The target is methionine--tRNA ligase subunit beta from Oscillospiraceae: MEPNELKQEPFKAEIELEDFQKLDFRVCQVVACEEVVKSRNFLKLTVNDGQGERTIMSTIRSYYKPEELVGKKIVVLVNLKPHKFCGVVSEGMLIAVDMPEQDDCKVLFAHDDCPVGQSVS

The starting binder is a nanobody (VHH): EVQLVESGGGLVQPGGSLRLSCAASGFTISRYNMGWFRQAPGQEREFVALINSRGGNPDYEDSAKGRFTISRDNAKNTVYLQMNSLKPEDTGVYFCAAGGKHSALLLGAAYWGQGTQVTVSS

Predicted complex (target, then binder):
Amino acid sequence: MEPNELKQEPFKAEIELEDFQKLDFRVCQVVACEEVVKSRNFLKLTVNDGQGERTIMSTIRSYYKPEELVGKKIVVLVNLKPHKFCGVVSEGMLIAVDMPEQDDCKVLFAHDDCPVGQSVS
Amino acid sequence: EVQLVESGGGLVQPGGSLRLSCAASGFTISRYNMGWFRQAPGQEREFVALINSRGGNPDYEDSAKGRFTISRDNAKNTVYLQMNSLKPEDTGVYFCAAGGKHSALLLGAAYWGQGTQVTVSS
Repeated sequence: MEPNELKQEPFKAEIELEDFQKLDFRVCQVVACEEVVKSRNFLKLTVNDGQGERTIMSTIRSYYKPEELVGKKIVVLVNLKPHKFCGVVSEGMLIAVDMPEQDDCKVLFAHDDCPVGQSVS
Repeated sequence: EVQLVESGGGLVQPGGSLRLSCAASGFTISRYNMGWFRQAPGQEREFVALINSRGGNPDYEDSAKGRFTISRDNAKNTVYLQMNSLKPEDTGVYFCAAGGKHSALLLGAAYWGQGTQVTVSS
């Protein structure tokens, strides 16, 4: 497929297994999702991480309505240092597929039967 | 090769203005969210501003809102940060970033520049 193939980013440099083992990915269930009054790009997700609730800010407002996310199980990097966006502290990062050539973004969902809080690798 | 090159930093008095530029090469910014971050000495980088790939209204951290304006010129492959009413608290190295469509940190396919120093003092 010559000119219609999607262009891919170059692969990143190799890492050691111990570098990957520093990342704590978890299945989290979205318990609430809302648009942010001070923002035009962010959704604020409240998720059950298996041990409590946490807030995840994500710039997916153009790609998802809140009702599409509530109840879903997503993959979250839970040990990212917190960062504040538009007055809201975000406690991790949801994992998604960015599709720049299609001007789109797709969140990665876990199967409905995956335990909330389960480690992902 | 991919590069983001920031320019336009400098020394300015409180109340002054600066316009930062971020020229991209090796990729086209039109499909990326673009952002500005800043880092004061001994501090972690903090979010300043975001402009999405669709050219919609930007988002700003509270301390920047009303004083800073992020904009993009896709034809010149360049992002700008107009900084007005500068305060000593705005001092730091300002980094341009390109990233994915889902991350508030513009991670994933994120590219970072080398930074440009902004110093606000009398």

The site has an acidic patch at target D98 and D103, with Y63 and T59 close by, and a hydrophobic surface around target F42, F85 and M93. The nanobody's CDR3 loop spans both, while its CDR2 meets the polar target loop from K38 to N41. Residues are numbered sequentially along each chain, not by an antibody scheme.

Structures and outcomes here are computer predictions, with binding judged by a model's interface score. Each candidate makes one or more swaps in the parent, the best design so far.

The first candidate is K101R, in CDR3. The lysine forms a salt bridge with target D103 and a hydrogen bond with Y63, while its backbone bonds to T59 and D98. The swap is expected to help, and it carries forward. Arginine keeps those bonds, reaches target P100 and adds a salt bridge to D98. Its broad, charged tip probably serves the neighbouring aspartates better than lysine's amine does.

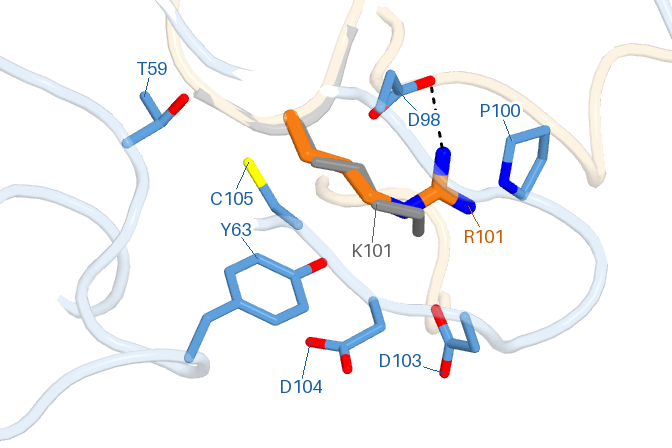
K101R, with the old side chain in gray, the new one in orange, and target residues including Y63, D98 and D103 in blue. Here and below, any dashes link polar atoms that lie close in one sampled model; some don't hold up in repeat predictions, and the text doesn't count them.

Next comes R31H/A104Y/L107W. Binder R31 pairs with target E101, A104 rests on target F42 and F85, and L107 on target M93. Predicted affinity is lower than the parent's. Histidine loses the salt bridge, tyrosine trades target F42 for S90 and G92, and tryptophan finds no lasting partner. Any of these could be responsible.

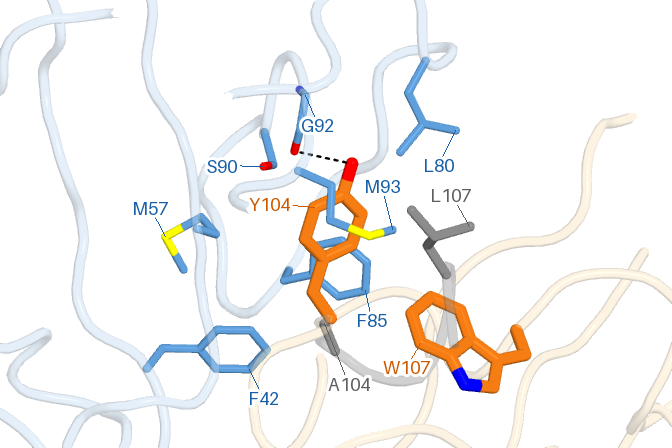
A104Y and L107W beside target F42, F85, G92 and M93.

N52G removes a CDR2 side chain that hydrogen-bonds to target N41. The candidate scores about level with the parent, which stays. Glycine only grazes N41, so that bond appears dispensable, or is offset by new contacts from binder N33 and R54.

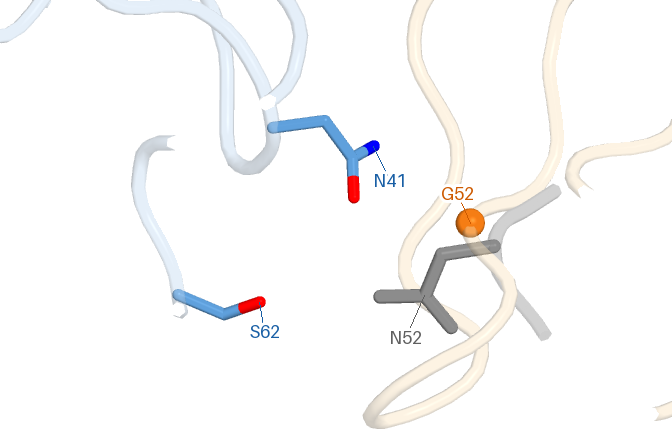
N52G with target N41 and S62.

T28K/D59L/R101Y changes all three CDRs. Binder T28 has no stable contact, D59 hydrogen-bonds along target S39 to N41, and R101 sits in the acidic patch. This candidate is far inferior by the score, and the model cannot place it on the target with confidence. There are no new contacts to read, though stripping the charged groups from positions 59 and 101 is a plausible cause.

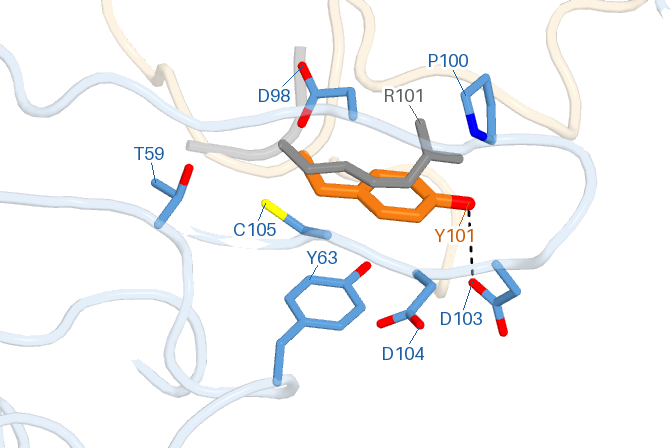
R101Y with target Y63, D98 and D103.

In L50D/R101W/Y111R, the outgoing leucine lies against target N41, the arginine bridges target D98 and D103, and the tyrosine bonds to target E9. Predicted affinity is much lower. The nanobody shifts, with W101 leaving the acidic patch for target H83, F85 and M93. Binder D50 bonds to target N41, but binder D59 loses its bonds there. The tryptophan may favor the greasier surface, although its effect is not isolated.

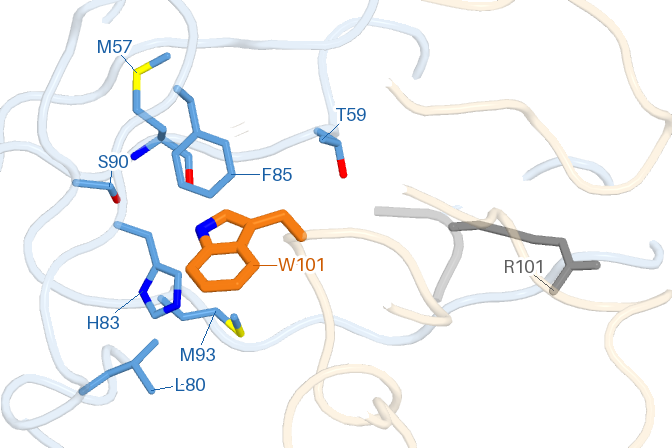
R101W near target H83, F85 and M93, with the old binder laid onto the new pose.

Y111H replaces only the CDR3 tyrosine that bonds to target E9. Predicted affinity is essentially unchanged, and the swap is not kept. Histidine makes no consistent contact, which suggests that this bond to E9 contributes little.

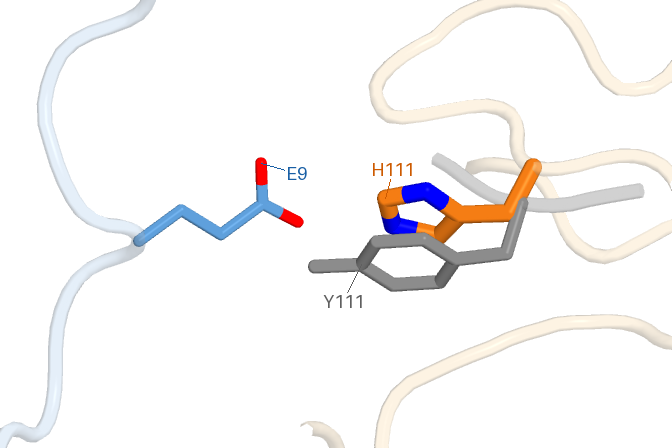
Y111H and target E9.

N57D puts a negative charge in CDR2, where asparagine leans on target R40 and bonds through its backbone to N41. It is expected neither to help nor to hurt, so the parent stands. Aspartate makes the same contacts, and no salt bridge to R40 appears. Opposite charges can be neighbours without any evident benefit.

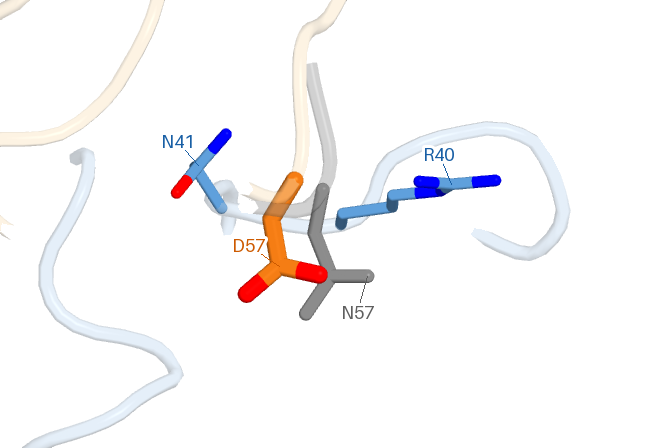
N57D next to target R40 and N41.

D59E/R101K/L107I keeps each residue in its chemical class. Binder D59 holds the polar target loop, R101 the acidic patch, and L107 touches target M93. The candidate scores far below the parent. Glutamate still bonds to target S39 and N41 but loses the backbone of R40 and N41, lysine gives up the D98 salt bridge, and isoleucine leaves M93. Undoing K101R probably explains part of the drop, and glutamate may be too long for the spot aspartate fills.

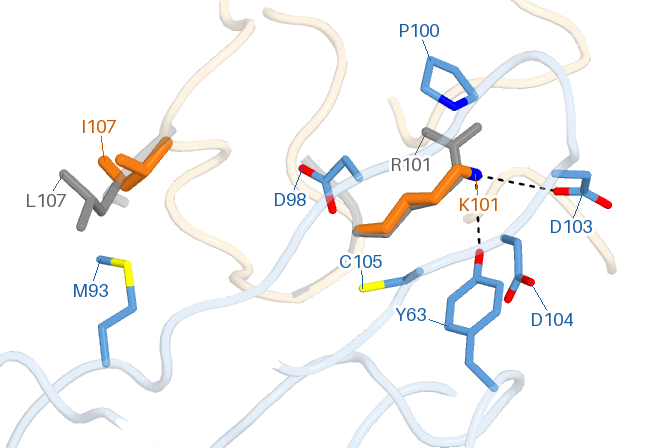
R101K and L107I with target M93, D98 and D103.

The next candidate is N52S/S53A/L106M. Binder N52 bonds to target N41, S53 brushes target Y63 and D103, and L106 sits against target H83 and F85. It scores above the parent and takes its place. Serine keeps the N41 bond, alanine has no steady partner, and methionine retains H83. Elsewhere, binder R54 gains contacts with target S62 and Y63, and binder N33 bonds to target T59. Smaller CDR2 residues may let their neighbours settle closer, but no single swap can claim the gain.

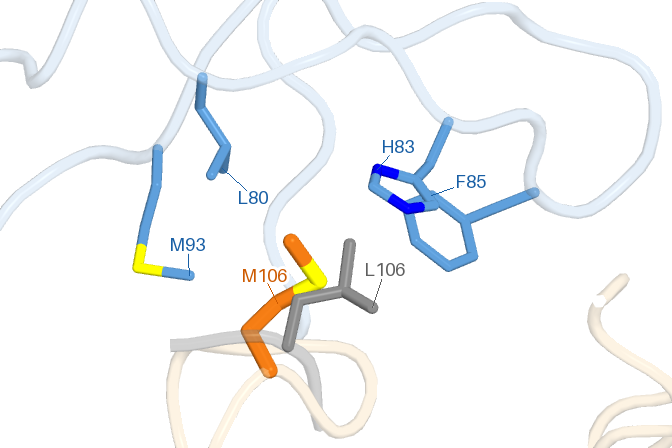
L106M among target L80, H83, F85 and M93.

Y32F takes the hydroxyl off a CDR1 tyrosine that bonds to target E9. By the score it is roughly a tie, and tyrosine stays. Phenylalanine only skims E9, another hint that bonds to this glutamate matter little.

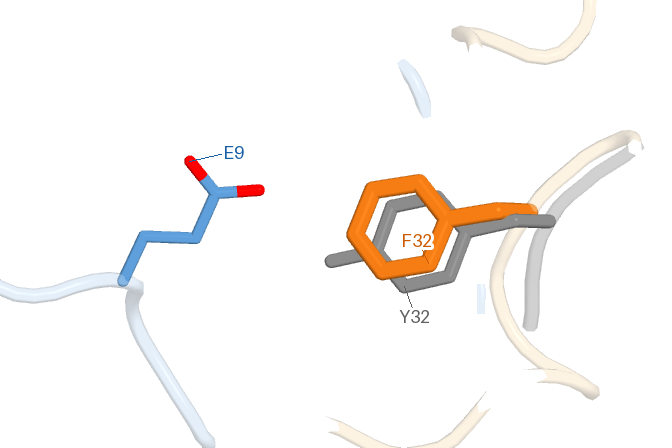
Y32F and target E9.

L50N/N57Y/R101V alters a leucine lightly touching target N41, F42 and T59, an asparagine against target R40, and the arginine in the acidic patch. Together the swaps are expected to hurt a great deal. Binder N50 hardly reaches the target, Y57 adds a bond to target R40, and V101 keeps its backbone bonds but loses those to target Y63 and D103. The missing charge is a likely contributor, as is binder D59's loosened hold on the polar loop.

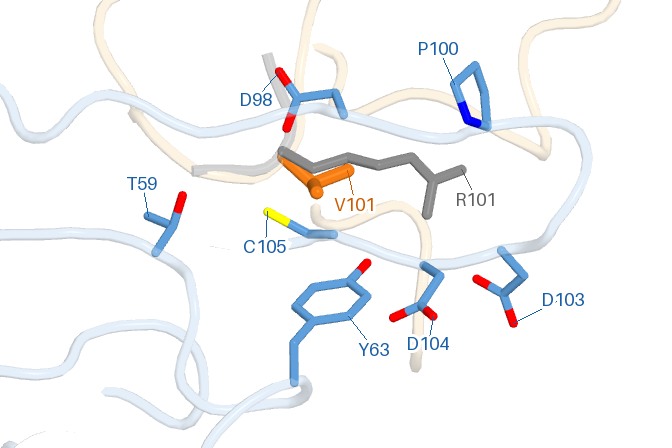
R101V facing target Y63, D98, D103 and C105.

With N33D/R54K/D59M, the contacts in play are binder N33's bond to target T59, R54's salt bridge to target D103, and D59's network around target N41. Predicted affinity falls sharply, and no reliable docked arrangement emerges. Methionine cannot reproduce aspartate's hydrogen bonds, which makes D59M a suspect, but the other swaps may share the blame.

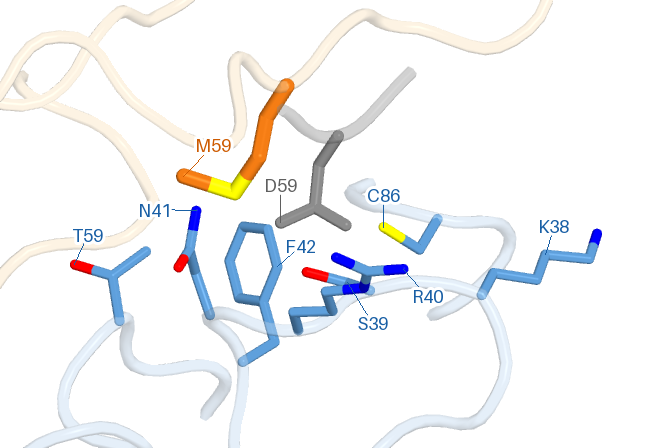
D59M with target S39, R40, N41 and F42.

L50I/R101Q/S103K involves the leucine near target N41, the arginine paired with target D103, and a serine whose backbone bonds to target T59. The result scores far below the parent. Isoleucine remains a light contact, and lysine keeps the backbone bond while reaching target M93. Glutamine bonds to target Y63 and the backbone of M99 and D104, but forms no salt bridge. Neutral hydrogen bonds may be a poor substitute for charge here, though the three swaps cannot be separated.

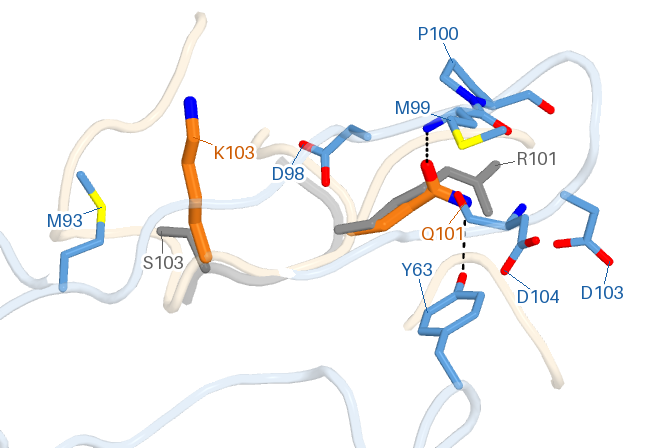
R101Q and S103K with target Y63, M93, D98 and D103.

N33H places a ring in CDR1 where asparagine bonds to target T59. This candidate is inferior by the score. Histidine actually engages T59 more extensively, while binder H102 loses its bond to the backbone of target L94 and gains one to D98. The ring may disturb CDR3, but the contacts give no clear explanation.

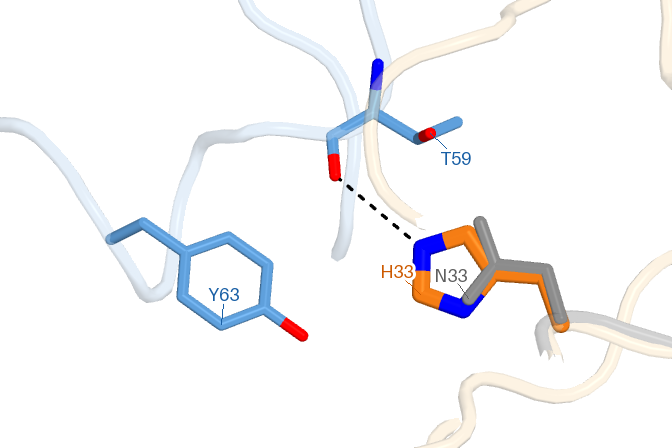
N33H beside target T59 and Y63.

R101L changes only the arginine that bonds to target Y63 and pairs with D103. Predicted affinity is lower. Leucine preserves the backbone bonds and lies against target D98, P100 and C105, yet loses the Y63 bond and the salt bridge. As a lone swap, it is good evidence that filling this space is not enough and that the charged tip matters.

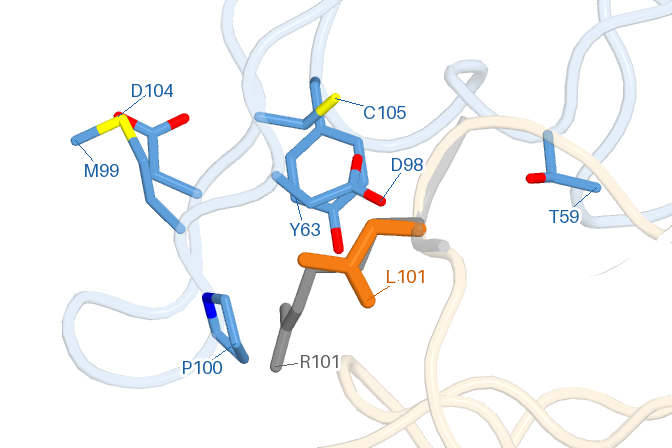
R101L with target Y63, D98, P100 and C105.

G100P replaces a CDR3 glycine in faint contact with target T59 and D98. The candidate is superior by the score and becomes the parent. Proline touches those residues just as lightly, while binder H102 gains a backbone bond to target T59. Because proline restricts the backbone, it may hold CDR3 in a shape that suits the site.

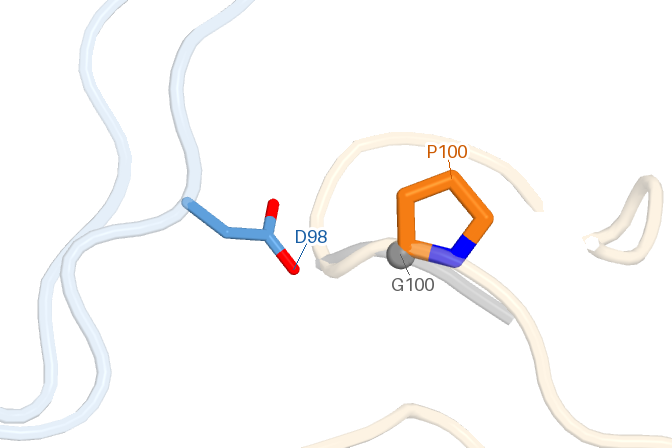
G100P near target D98.

S52Y puts an aromatic side chain where serine bonds to target N41. It is expected to hurt substantially. Tyrosine presses against N41 and T59 without that hydrogen bond, binder N33 loses its bond to target T59, and binder L50 comes off target N41. Since glycine, serine and asparagine are all tolerated here, crowding is the likely cause.

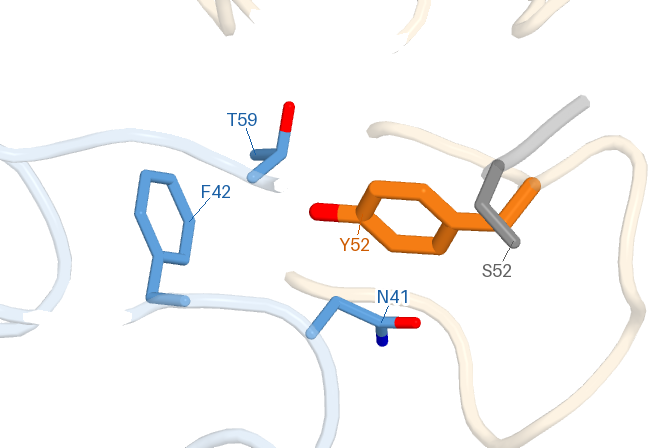
S52Y with target N41, F42 and T59.

The best design overall carries N52S/S53A/G100P/K101R/L106M. Its modelled interface is confident, and its predicted affinity is far higher than the starting nanobody's.

Its sequence is: EVQLVESGGGLVQPGGSLRLSCAASGFTISRYNMGWFRQAPGQEREFVALISARGGNPDYEDSAKGRFTISRDNAKNTVYLQMNSLKPEDTGVYFCAAGPRHSALMLGAAYWGQGTQVTVSS

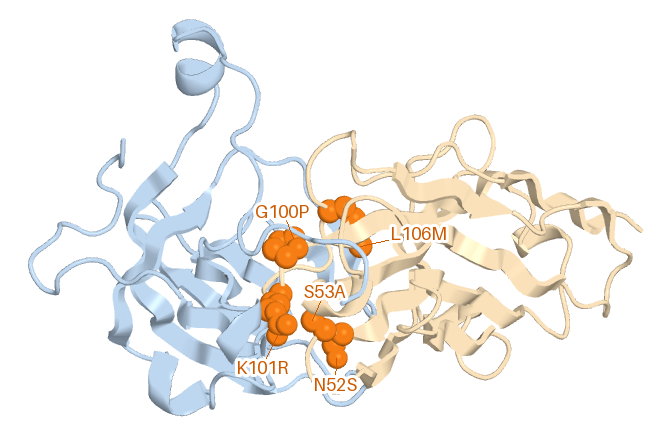
The final complex, with the target in pale blue, the binder in pale orange, and side chains that differ from the start as orange spheres.

For this target, the predictions favor positive charge against the acidic patch. Arginine is the best residue tried at binder position 101, beating lysine and leucine in direct comparisons, and binder R54 joins it at target D103. At the polar target loop, they favor keeping the short, hydrogen-bonding aspartate at binder position 59. Every candidate that replaces it scores far lower, although each also carries other swaps.

The rest of CDR3 supplies backbone bonds to target T59 from binder positions 101 to 103, with proline preferred over glycine just before them. Binder A104 and L105 lay nonpolar side chains over the surface around target F85. Position 52 does best with a small residue, and position 33 with asparagine over histidine, while the individual bonds to target E9 and an added charge at binder position 57 make little predicted difference. The changes to avoid are losing the charge at binder position 101, adding bulk at 52, and disturbing the network around binder D59.